Antibody substitutions against a bacterial nucleotidyltransferase domain

The target is a bacterial nucleotidyltransferase domain-containing protein: MIGLSQKELEILKEVFKKFDNIKEVILFGSRALGKHRPSSDIDLAIKGNVDINTLSKLKFTLEEDTNLPYFFDVVIYDNLDNLELKKHIDEFGKRIL

The starting antibody Fv, numbered sequentially along each chain: VH: QVQLLESGAVLARPGTSVKISCKASGFTSKYPIMHWVKQRPGQGLEWIGGNKVNNGATMYDPKFQGRVTITADTSTSTVFMELSSLRSEDTAVYYCAREENGAFAYWGQGTLVTVSS VL: DIQMTQSPSSLSASVGDRVTITCKASQDIYNILSWYQQKPEKAPKSLIYYASKLKDGVPSRFSGSGSGTDYTLTISSLQPEDFATYYCLQLTSSPLTFGGGTKVEIK

Backbone model:
Amino acid sequence: MIGLSQKELEILKEVFKKFDNIKEVILFGSRALGKHRPSSDIDLAIKGNVDINTLSKLKFTLEEDTNLPYFFDVVIYDNLDNLELKKHIDEFGKRIL
Amino acid sequence: QVQLLESGAVLARPGTSVKISCKASGFTSKYPIMHWVKQRPGQGLEWIGGNKVNNGATMYDPKFQGRVTITADTSTSTVFMELSSLRSEDTAVYYCAREENGAFAYWGQGTLVTVSS
Amino acid sequence: DIQMTQSPSSLSASVGDRVTITCKASQDIYNILSWYQQKPEKAPKSLIYYASKLKDGVPSRFSGSGSGTDYTLTISSLQPEDFATYYCLQLTSSPLTFGGGTKVEIK
Repeated sequence: MIGLSQKELEILKEVFKKFDNIKEVILFGSRALGKHRPSSDIDLAIKGNVDINTLSKLKFTLEEDTNLPYFFDVVIYDNLDNLELKKHIDEFGKRIL
Repeated sequence: QVQLLESGAVLARPGTSVKISCKASGFTSKYPIMHWVKQRPGQGLEWIGGNKVNNGATMYDPKFQGRVTITADTSTSTVFMELSSLRSEDTAVYYCAREENGAFAYWGQGTLVTVSS
Repeated sequence: DIQMTQSPSSLSASVGDRVTITCKASQDIYNILSWYQQKPEKAPKSLIYYASKLKDGVPSRFSGSGSGTDYTLTISSLQPEDFATYYCLQLTSSPLTFGGGTKVEIK
């Protein structure tokens, strides 16, 4: 449905568990709409007591410390100024944490 | 001692292909991410694409879409970039770079590709 | 695609001057920005990662700052070996994009 195997989702969730200040992770973008290609990036919005340091550490943990065959785009939901993007996340985002 | 060593300079004709290599040594990272960067004479730096070496995941700048293929041989710690349908504007130095901590921390020495008429 | 606008394109300075180079992104890049130095006929060399963190072995006269869309590289007291071209790079999303470069020349 979002193009991730059960094993891949488990790897993602194990990474998220290392960050006690992340309360929610919401997958959005083409994968949330079902319009993705197998090589599409994974777009993640994070919520909680999170800042830019949390974002960068999460992104590069996912990319450099796992063998997941994806690149990740991570945003902090509460820092978004783009109302169209916030609306997309609210309407079509899929909570994975 | 960490090092990225690129293959030698290439003289090519328009419409042909070139394949250049970048051999990594001295690195201990388990999941290397490698990139290729173009620089035309007297011009700035331009990202071409990159790959996750161990699983083959790739990303490309759309400007090179369909003409570039990035591959790897994990047994030799070598990545390759093949550029096809060569044009005069492909005359450039091509760098490989290794990503660490969200930066291109290590760079090869560059490979000059000259496309002559 | 994220556009990176680097300014100035060139500048002239004297040894000892404070030099400031800016990069402006077309959207928030969450401090996932790095700075590079390139001398003629040489590969680029990494200076700064995560907008403000100094790579090991880089002199402390180099610093990075900024957030959101606006980022700055500062050389607090320019030295003879600092005459080079400087580039920023955003690594927030594909395609990865460099700024246009800033050539720092001796006055």

All structures and binding effects here are computed, not measured, and may be mistaken.

Round 1. Would ordering heavy p.Thr58Tyr give a better predicted binder than the starting parent? Thr58, in CDR-H2, only grazes target Phe71.

Result: No, a far worse one is predicted. The variant finds no reliable binding position, perhaps because the ring is too bulky here.

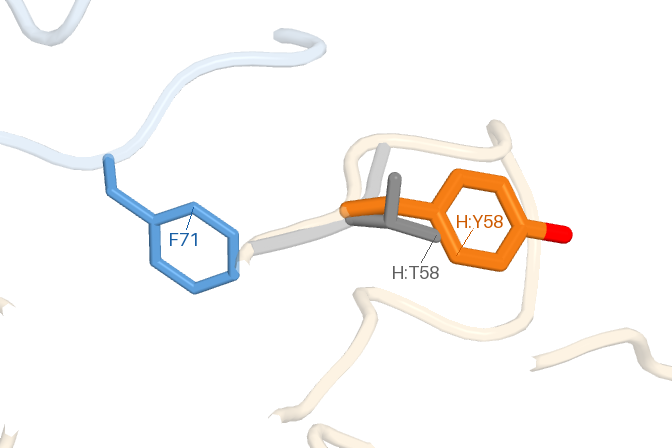
Heavy p.Thr58Tyr near target Phe71, with the old side chain gray, the new one orange and the target blue. Here and below, any dashes link polar atoms that lie close in one sampled model; the text goes by what most predictions agree on, which may be fewer bonds.

Round 2. Would heavy p.Gly102Tyr with light p.Tyr30Arg be predicted to bind weaker or stronger than the parent? Gly102 (CDR-H3) brushes target Phe60 and Glu64; Tyr30 (CDR-L1) rests on target Leu55 and Val75.

Result: Much weaker, the prediction says. No dependable complex emerges. Either crowding at heavy 102 or a charge against hydrophobic target residues could be responsible.

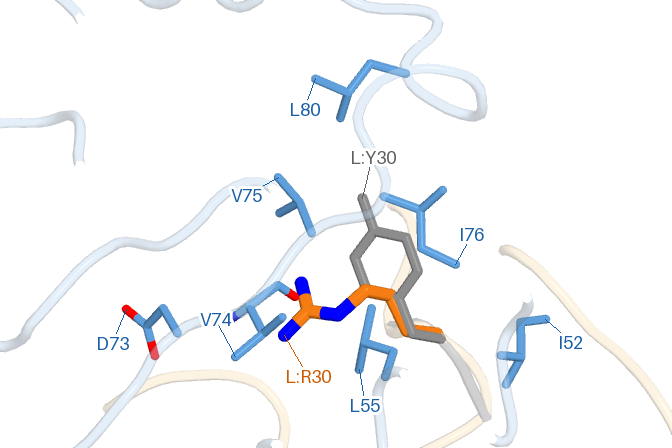
Light p.Tyr30Arg, overlaid on the parent's pose, near target Leu55 and Val75.

Round 3. How does computed binding shift, if at all, with heavy p.Ile33Phe and light p.Tyr50Leu? Ile33 (CDR-H1) lies against target Glu63 and Glu64, and Tyr50 (CDR-L2) against target Ser56 and Phe60.

Result: No real shift is predicted, so the parent stays. Phe33 meets target Glu63, Tyr70 and Phe71, while Leu50 hardly reaches its partners. The gain and loss may cancel.

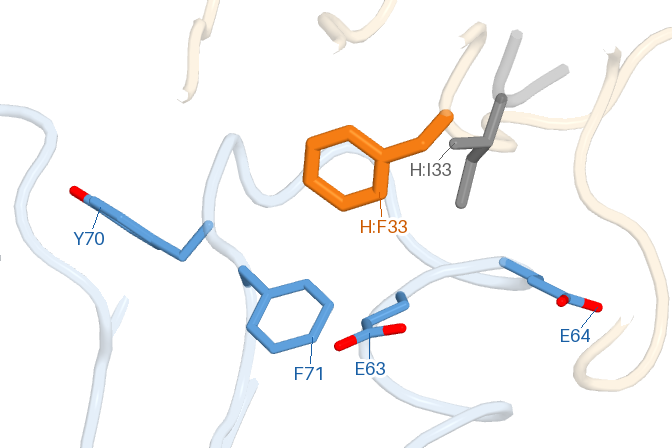
Heavy p.Ile33Phe with target Glu63, Glu64, Tyr70 and Phe71.

Round 4. Would heavy p.Glu99Ile with light p.Leu91Gln be expected to mature affinity? Glu99 (CDR-H3) sits near the like charges of target Glu63 and Glu64; Leu91 (CDR-L3) skims target Lys59.

Result: No, predicted affinity erodes. Ile99 just grazes target Glu64, and Gln91 holds no steady contact. The antibody shifts, losing the heavy Asn101 backbone bond to target Glu64 and light-chain packing on target Ile52 and Leu55. Removing the repulsion apparently does not guarantee a gain.

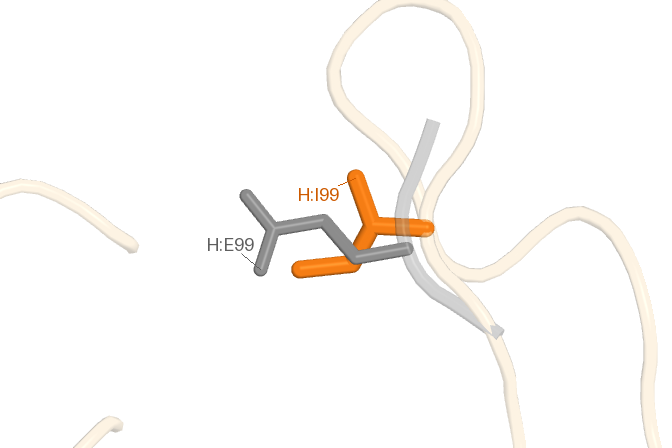
Heavy p.Glu99Ile, with the old binder overlaid on the new pose and no target residue close enough to draw.

Round 5. Does heavy p.Tyr31Ala make the modelled binder less effective? Tyr31 (CDR-H1) covers target Glu64, Asp65, Thr66 and Asn67, where a helix runs into a loop.

Result: Yes, less effective in the prediction. Ala31 only brushes target Glu64 and Thr66, suggesting that this stretch needs a ring's broad surface.

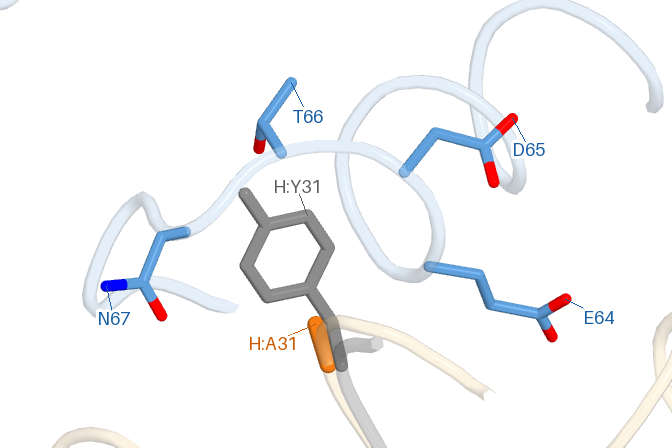
Heavy p.Tyr31Ala beside target Glu64 through Asn67.

Round 6. Is the binder predicted to be worse than the parent after heavy p.Ile33Phe and light p.Tyr30Arg? Ile33 contacts target Glu63 and Glu64; Tyr30 contacts target Leu55 and Val75.

Result: Yes, it is expected to bind far worse, with no trustworthy pose. Arg30 is shared with round 2, whereas Phe33 was tolerated in round 3. Arginine on this hydrophobic patch is the likelier cause, though it is never tested alone.

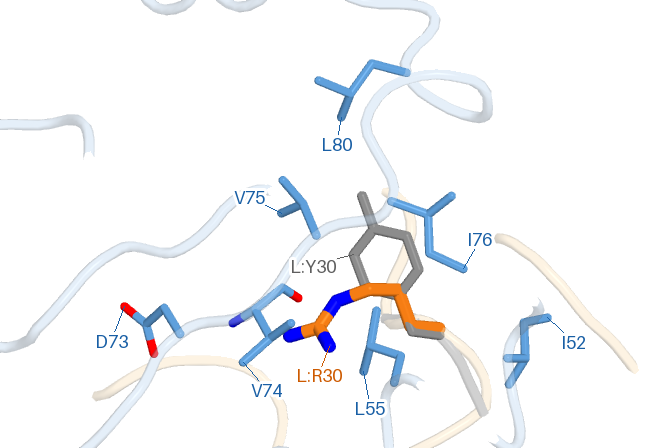
Light p.Tyr30Arg, superimposed on the parent's pose, near target Ile52, Leu55 and Val75.

Round 7. Would ordering heavy p.Glu99Gln with light p.Leu91Asn be expected to give a better binder? Glu99 faces the acidic target pair Glu63 and Glu64, and Leu91 scarcely meets target Lys59.

Result: Yes, a far better one is predicted, and it becomes the parent. Gln99 hydrogen-bonds to target Glu64, and Asn91 settles against target Phe60, although light Thr92 loses its backbone bond to target Lys59. Glutamine plausibly turns repulsion into attraction while keeping glutamate's shape, but the two substitutions' contributions cannot be separated.

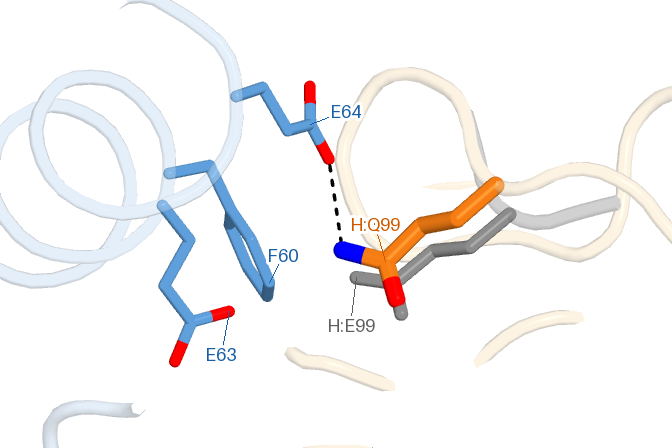
Heavy p.Glu99Gln with target Phe60, Glu63 and Glu64.

Round 8. Would heavy p.Lys52Asp be expected to bind weaker or stronger than the new parent? Lys52 (CDR-H2) hydrogen-bonds to the backbone of target Glu63, Thr66 and Leu68 and leans on target Phe71.

Result: Far weaker, as modelled, with no credible pose. Lysine's amine can donate hydrogen bonds to backbone oxygens; short, negative aspartate cannot, and probably repels them.

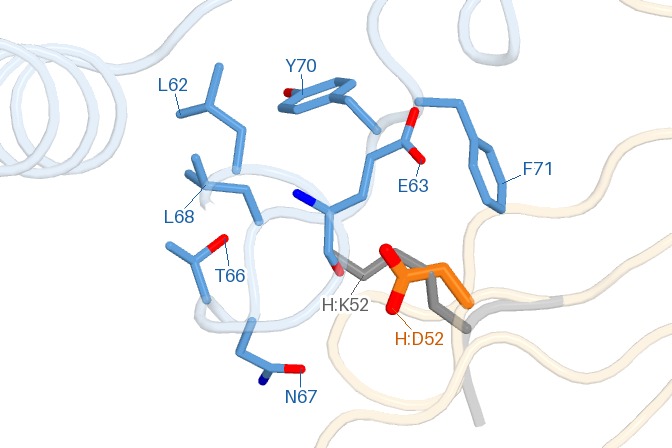
Heavy p.Lys52Asp, overlaid on the parent's pose, near target Glu63, Thr66, Leu68 and Phe71.

Round 9. How does modelled binding shift with heavy p.Gly102Asn and light p.Thr92Ser? Gly102 now bonds through its backbone to target Glu64; Thr92 (CDR-L3) grazes target Lys59 and Asp73.

Result: Predicted binding shifts upward, and both substitutions carry forward. Asn102 keeps the backbone bond, Ser92 lightly touches target Lys59 and Phe72 through Val74, and heavy Gln99 now also packs against target Glu64. Other contacts come and go, leaving no clear explanation.

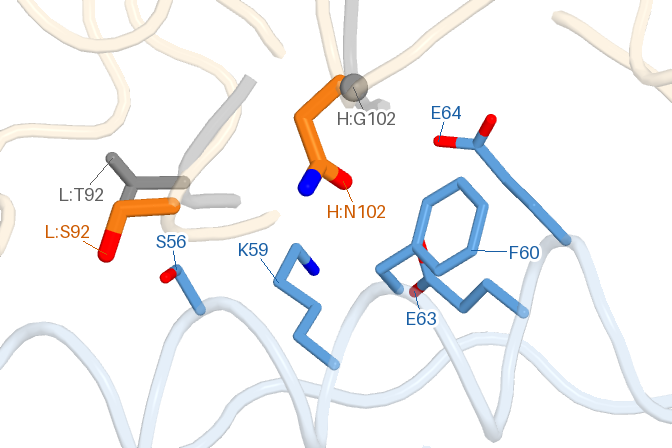
Heavy p.Gly102Asn and light p.Thr92Ser, with target Lys59, Phe60, Glu63 and Glu64.

Round 10. Would heavy p.Tyr31Phe with heavy p.Asn101Lys mature the computed affinity? Tyr31 spans target Glu64 through Asn67, and the backbone of Asn101 (CDR-H3) bonds to target Glu64.

Result: No, predicted affinity stays flat, and the parent is kept. Phe31 preserves the packing, so the hydroxyl seems dispensable. Lys101 retains the backbone bond and reaches target Phe60 without evident benefit.

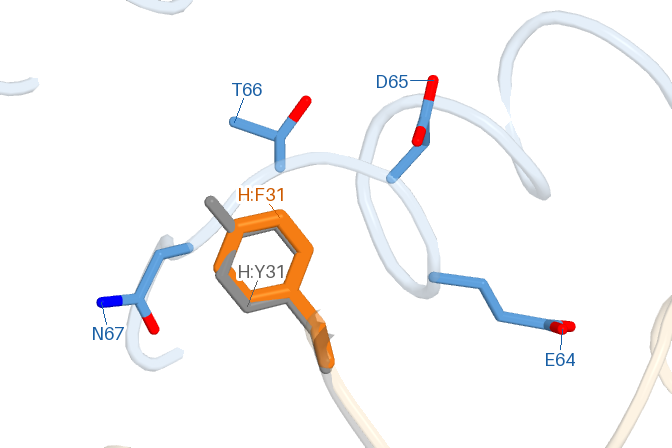
Heavy p.Tyr31Phe against target Glu64 through Asn67.

Round 11. Are light p.Tyr50Glu and light p.Ser92Asn predicted to make the binder less effective? Tyr50 rests on target Ser56; Ser92 skims target Lys59 and Phe72 through Val74.

Result: Yes, it is modelled as less effective. Glu50 hydrogen-bonds to target Ser56 and the Asn92 backbone to target Lys59, but light Ser93 loses its bond to target Asp73. The new bonds may not repay that loss and the missing ring.

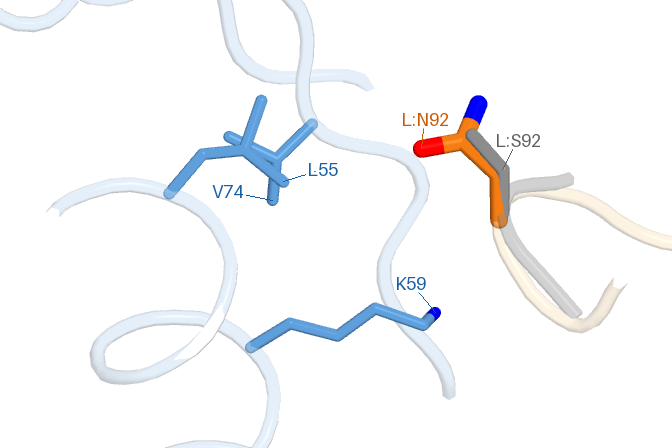
Light p.Ser92Asn with target Leu55, Lys59 and Val74.

Round 12. Is the modelled binder worse after heavy p.Glu100His and light p.Ile32Val? Glu100 (CDR-H3) hardly touches target Glu64, while Ile32 (CDR-L1) presses on target Lys59.

Result: Yes, worse binding is expected. His100 only brushes target Phe60 and Glu64, Val32 only brushes target Leu55 and Lys59, and light Tyr30 loses its packing on target Ile76. The shorter valine may loosen CDR-L1, though histidine could contribute.

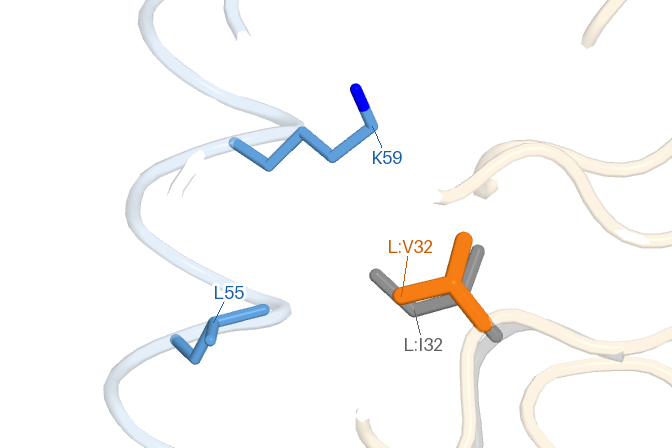
Light p.Ile32Val beside target Leu55 and Lys59.

Round 13. Would ordering light p.Tyr30Trp be expected to give a better binder? Tyr30 lies on target Leu55, Val75 and Ile76 and hydrogen-bonds to the Ile76 backbone.

Result: Yes, a better one is predicted, and it becomes the parent. Trp30 gives up the hydrogen bond but keeps the packing and extends it to target Ile52, Asn79 and Leu80. Light Ile32 gains target Leu55 and Ser56, and heavy Asn102 bonds to target Glu63. The larger ring probably covers this mostly hydrophobic patch more fully.

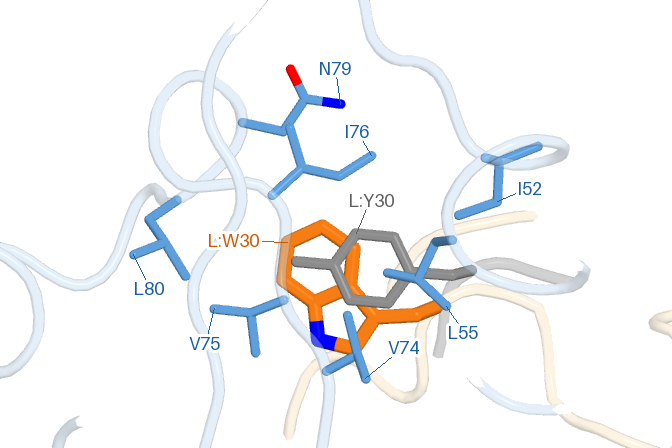
Light p.Tyr30Trp among target Ile52, Leu55, Val75, Ile76, Asn79 and Leu80.

Round 14. Would heavy p.Asn101Leu with light p.Ser94Arg be predicted to bind weaker or stronger? Both old residues bond through their backbones, Asn101 to target Glu64 and Ser94 (CDR-L3) to target Asp41.

Result: Probably neither; computed binding is roughly equal, and the parent stands. Leu101 keeps its bond and adds target Phe60. Arg94 forms a salt bridge with target Asp41, bonds to the target Ser39 backbone and touches target Phe71. Why these additions bring no gain is unclear.

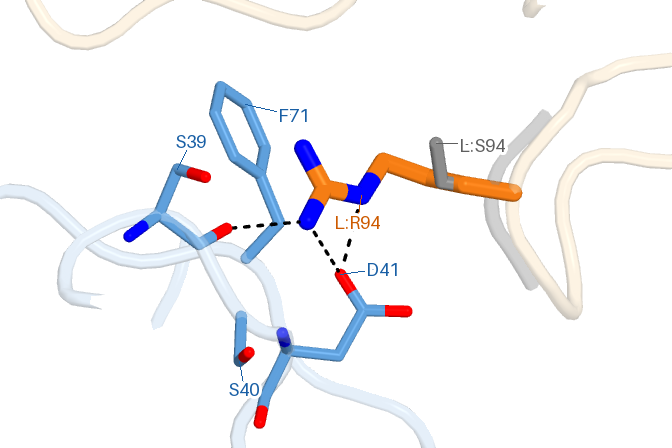
Light p.Ser94Arg with target Ser39, Asp41 and Phe71.

Round 15. How does computed binding shift with heavy p.Tyr31His and heavy p.Gln99Arg? Tyr31 covers target Glu64 through Asn67; Gln99 packs against target Glu64 and hydrogen-bonds to it.

Result: It shifts downward in the prediction. His31 keeps the same contacts, and Arg99 forms a salt bridge with target Glu63, but heavy Asn102 loses its side-chain bonds to target Glu63 and Glu64. Long arginine may disturb that network, although histidine's effect is not isolated.

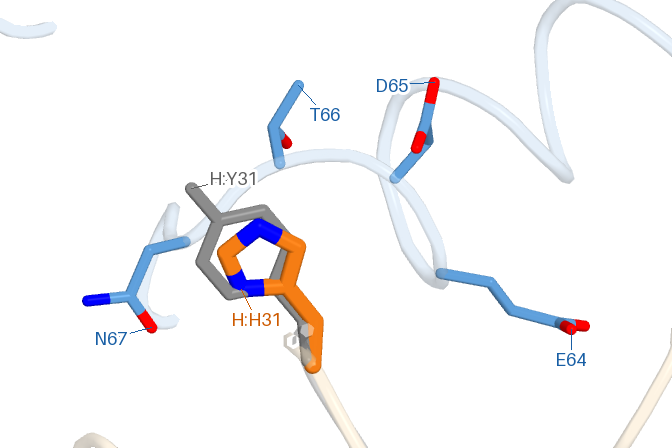
Heavy p.Tyr31His beside target Glu64 through Asn67.

Round 16. Would heavy p.Gln99Tyr be expected to be an affinity-maturing substitution? Gln99 sits against target Glu64 and hydrogen-bonds to it.

Result: No, predicted affinity erodes sharply. Tyr99 scarcely reaches target Glu64, and heavy Asn102 loses its side-chain bonds to both glutamates and its packing on target Lys59. As with arginine, a bulky residue here seems to unsettle its neighbour.

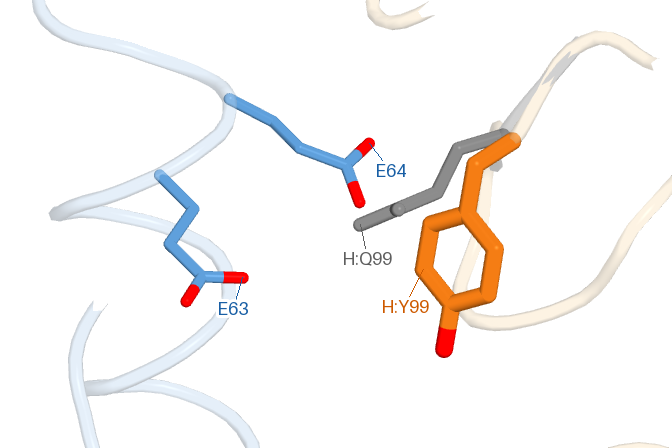
Heavy p.Gln99Tyr near target Glu63 and Glu64.

The best design is the round 13 variant, predicted to bind far better than the start, with a confidently modelled interface. It carries heavy p.Glu99Gln and p.Gly102Asn, and light p.Tyr30Trp, p.Leu91Asn and p.Thr92Ser.

Its sequence: VH: QVQLLESGAVLARPGTSVKISCKASGFTSKYPIMHWVKQRPGQGLEWIGGNKVNNGATMYDPKFQGRVTITADTSTSTVFMELSSLRSEDTAVYYCARQENNAFAYWGQGTLVTVSS VL: DIQMTQSPSSLSASVGDRVTITCKASQDIWNILSWYQQKPEKAPKSLIYYASKLKDGVPSRFSGSGSGTDYTLTISSLQPEDFATYYCLQNSSSPLTFGGGTKVEIK

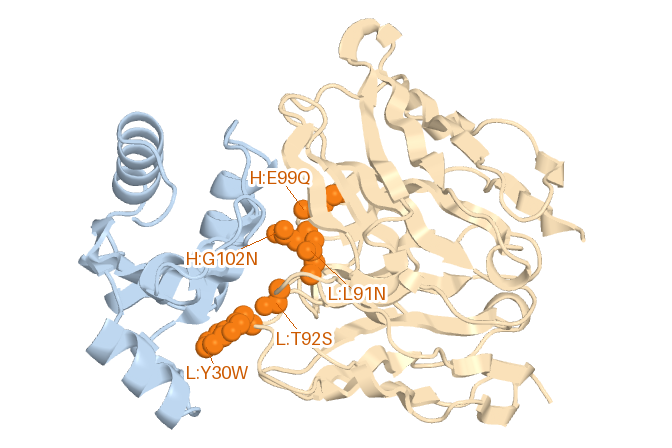
The final complex, with the target pale blue, the binder pale orange and the substituted side chains as orange spheres.

The predictions favor a large aromatic at light 30, tryptophan being the best tried, over the target's hydrophobic patch around Ile52, Leu55, Val75 and Ile76, with isoleucine retained at light 32. At target Glu63 and Glu64 they favor neutral amides, heavy Gln99 and Asn102, which arrived alongside light Asn91 and Ser92. They also favor keeping heavy Lys52 to bond with the target backbone, and an aromatic ring at heavy 31 across target Glu64 through Asn67.

They disfavor tyrosine at heavy 58 or 99, aspartate at heavy 52 and alanine at heavy 31. On paired evidence only, they also disfavor arginine at light 30 and glutamate, isoleucine or arginine at heavy 99. Neither variant with an added salt bridge improves predicted binding, so charge pairing alone is a poor guide here.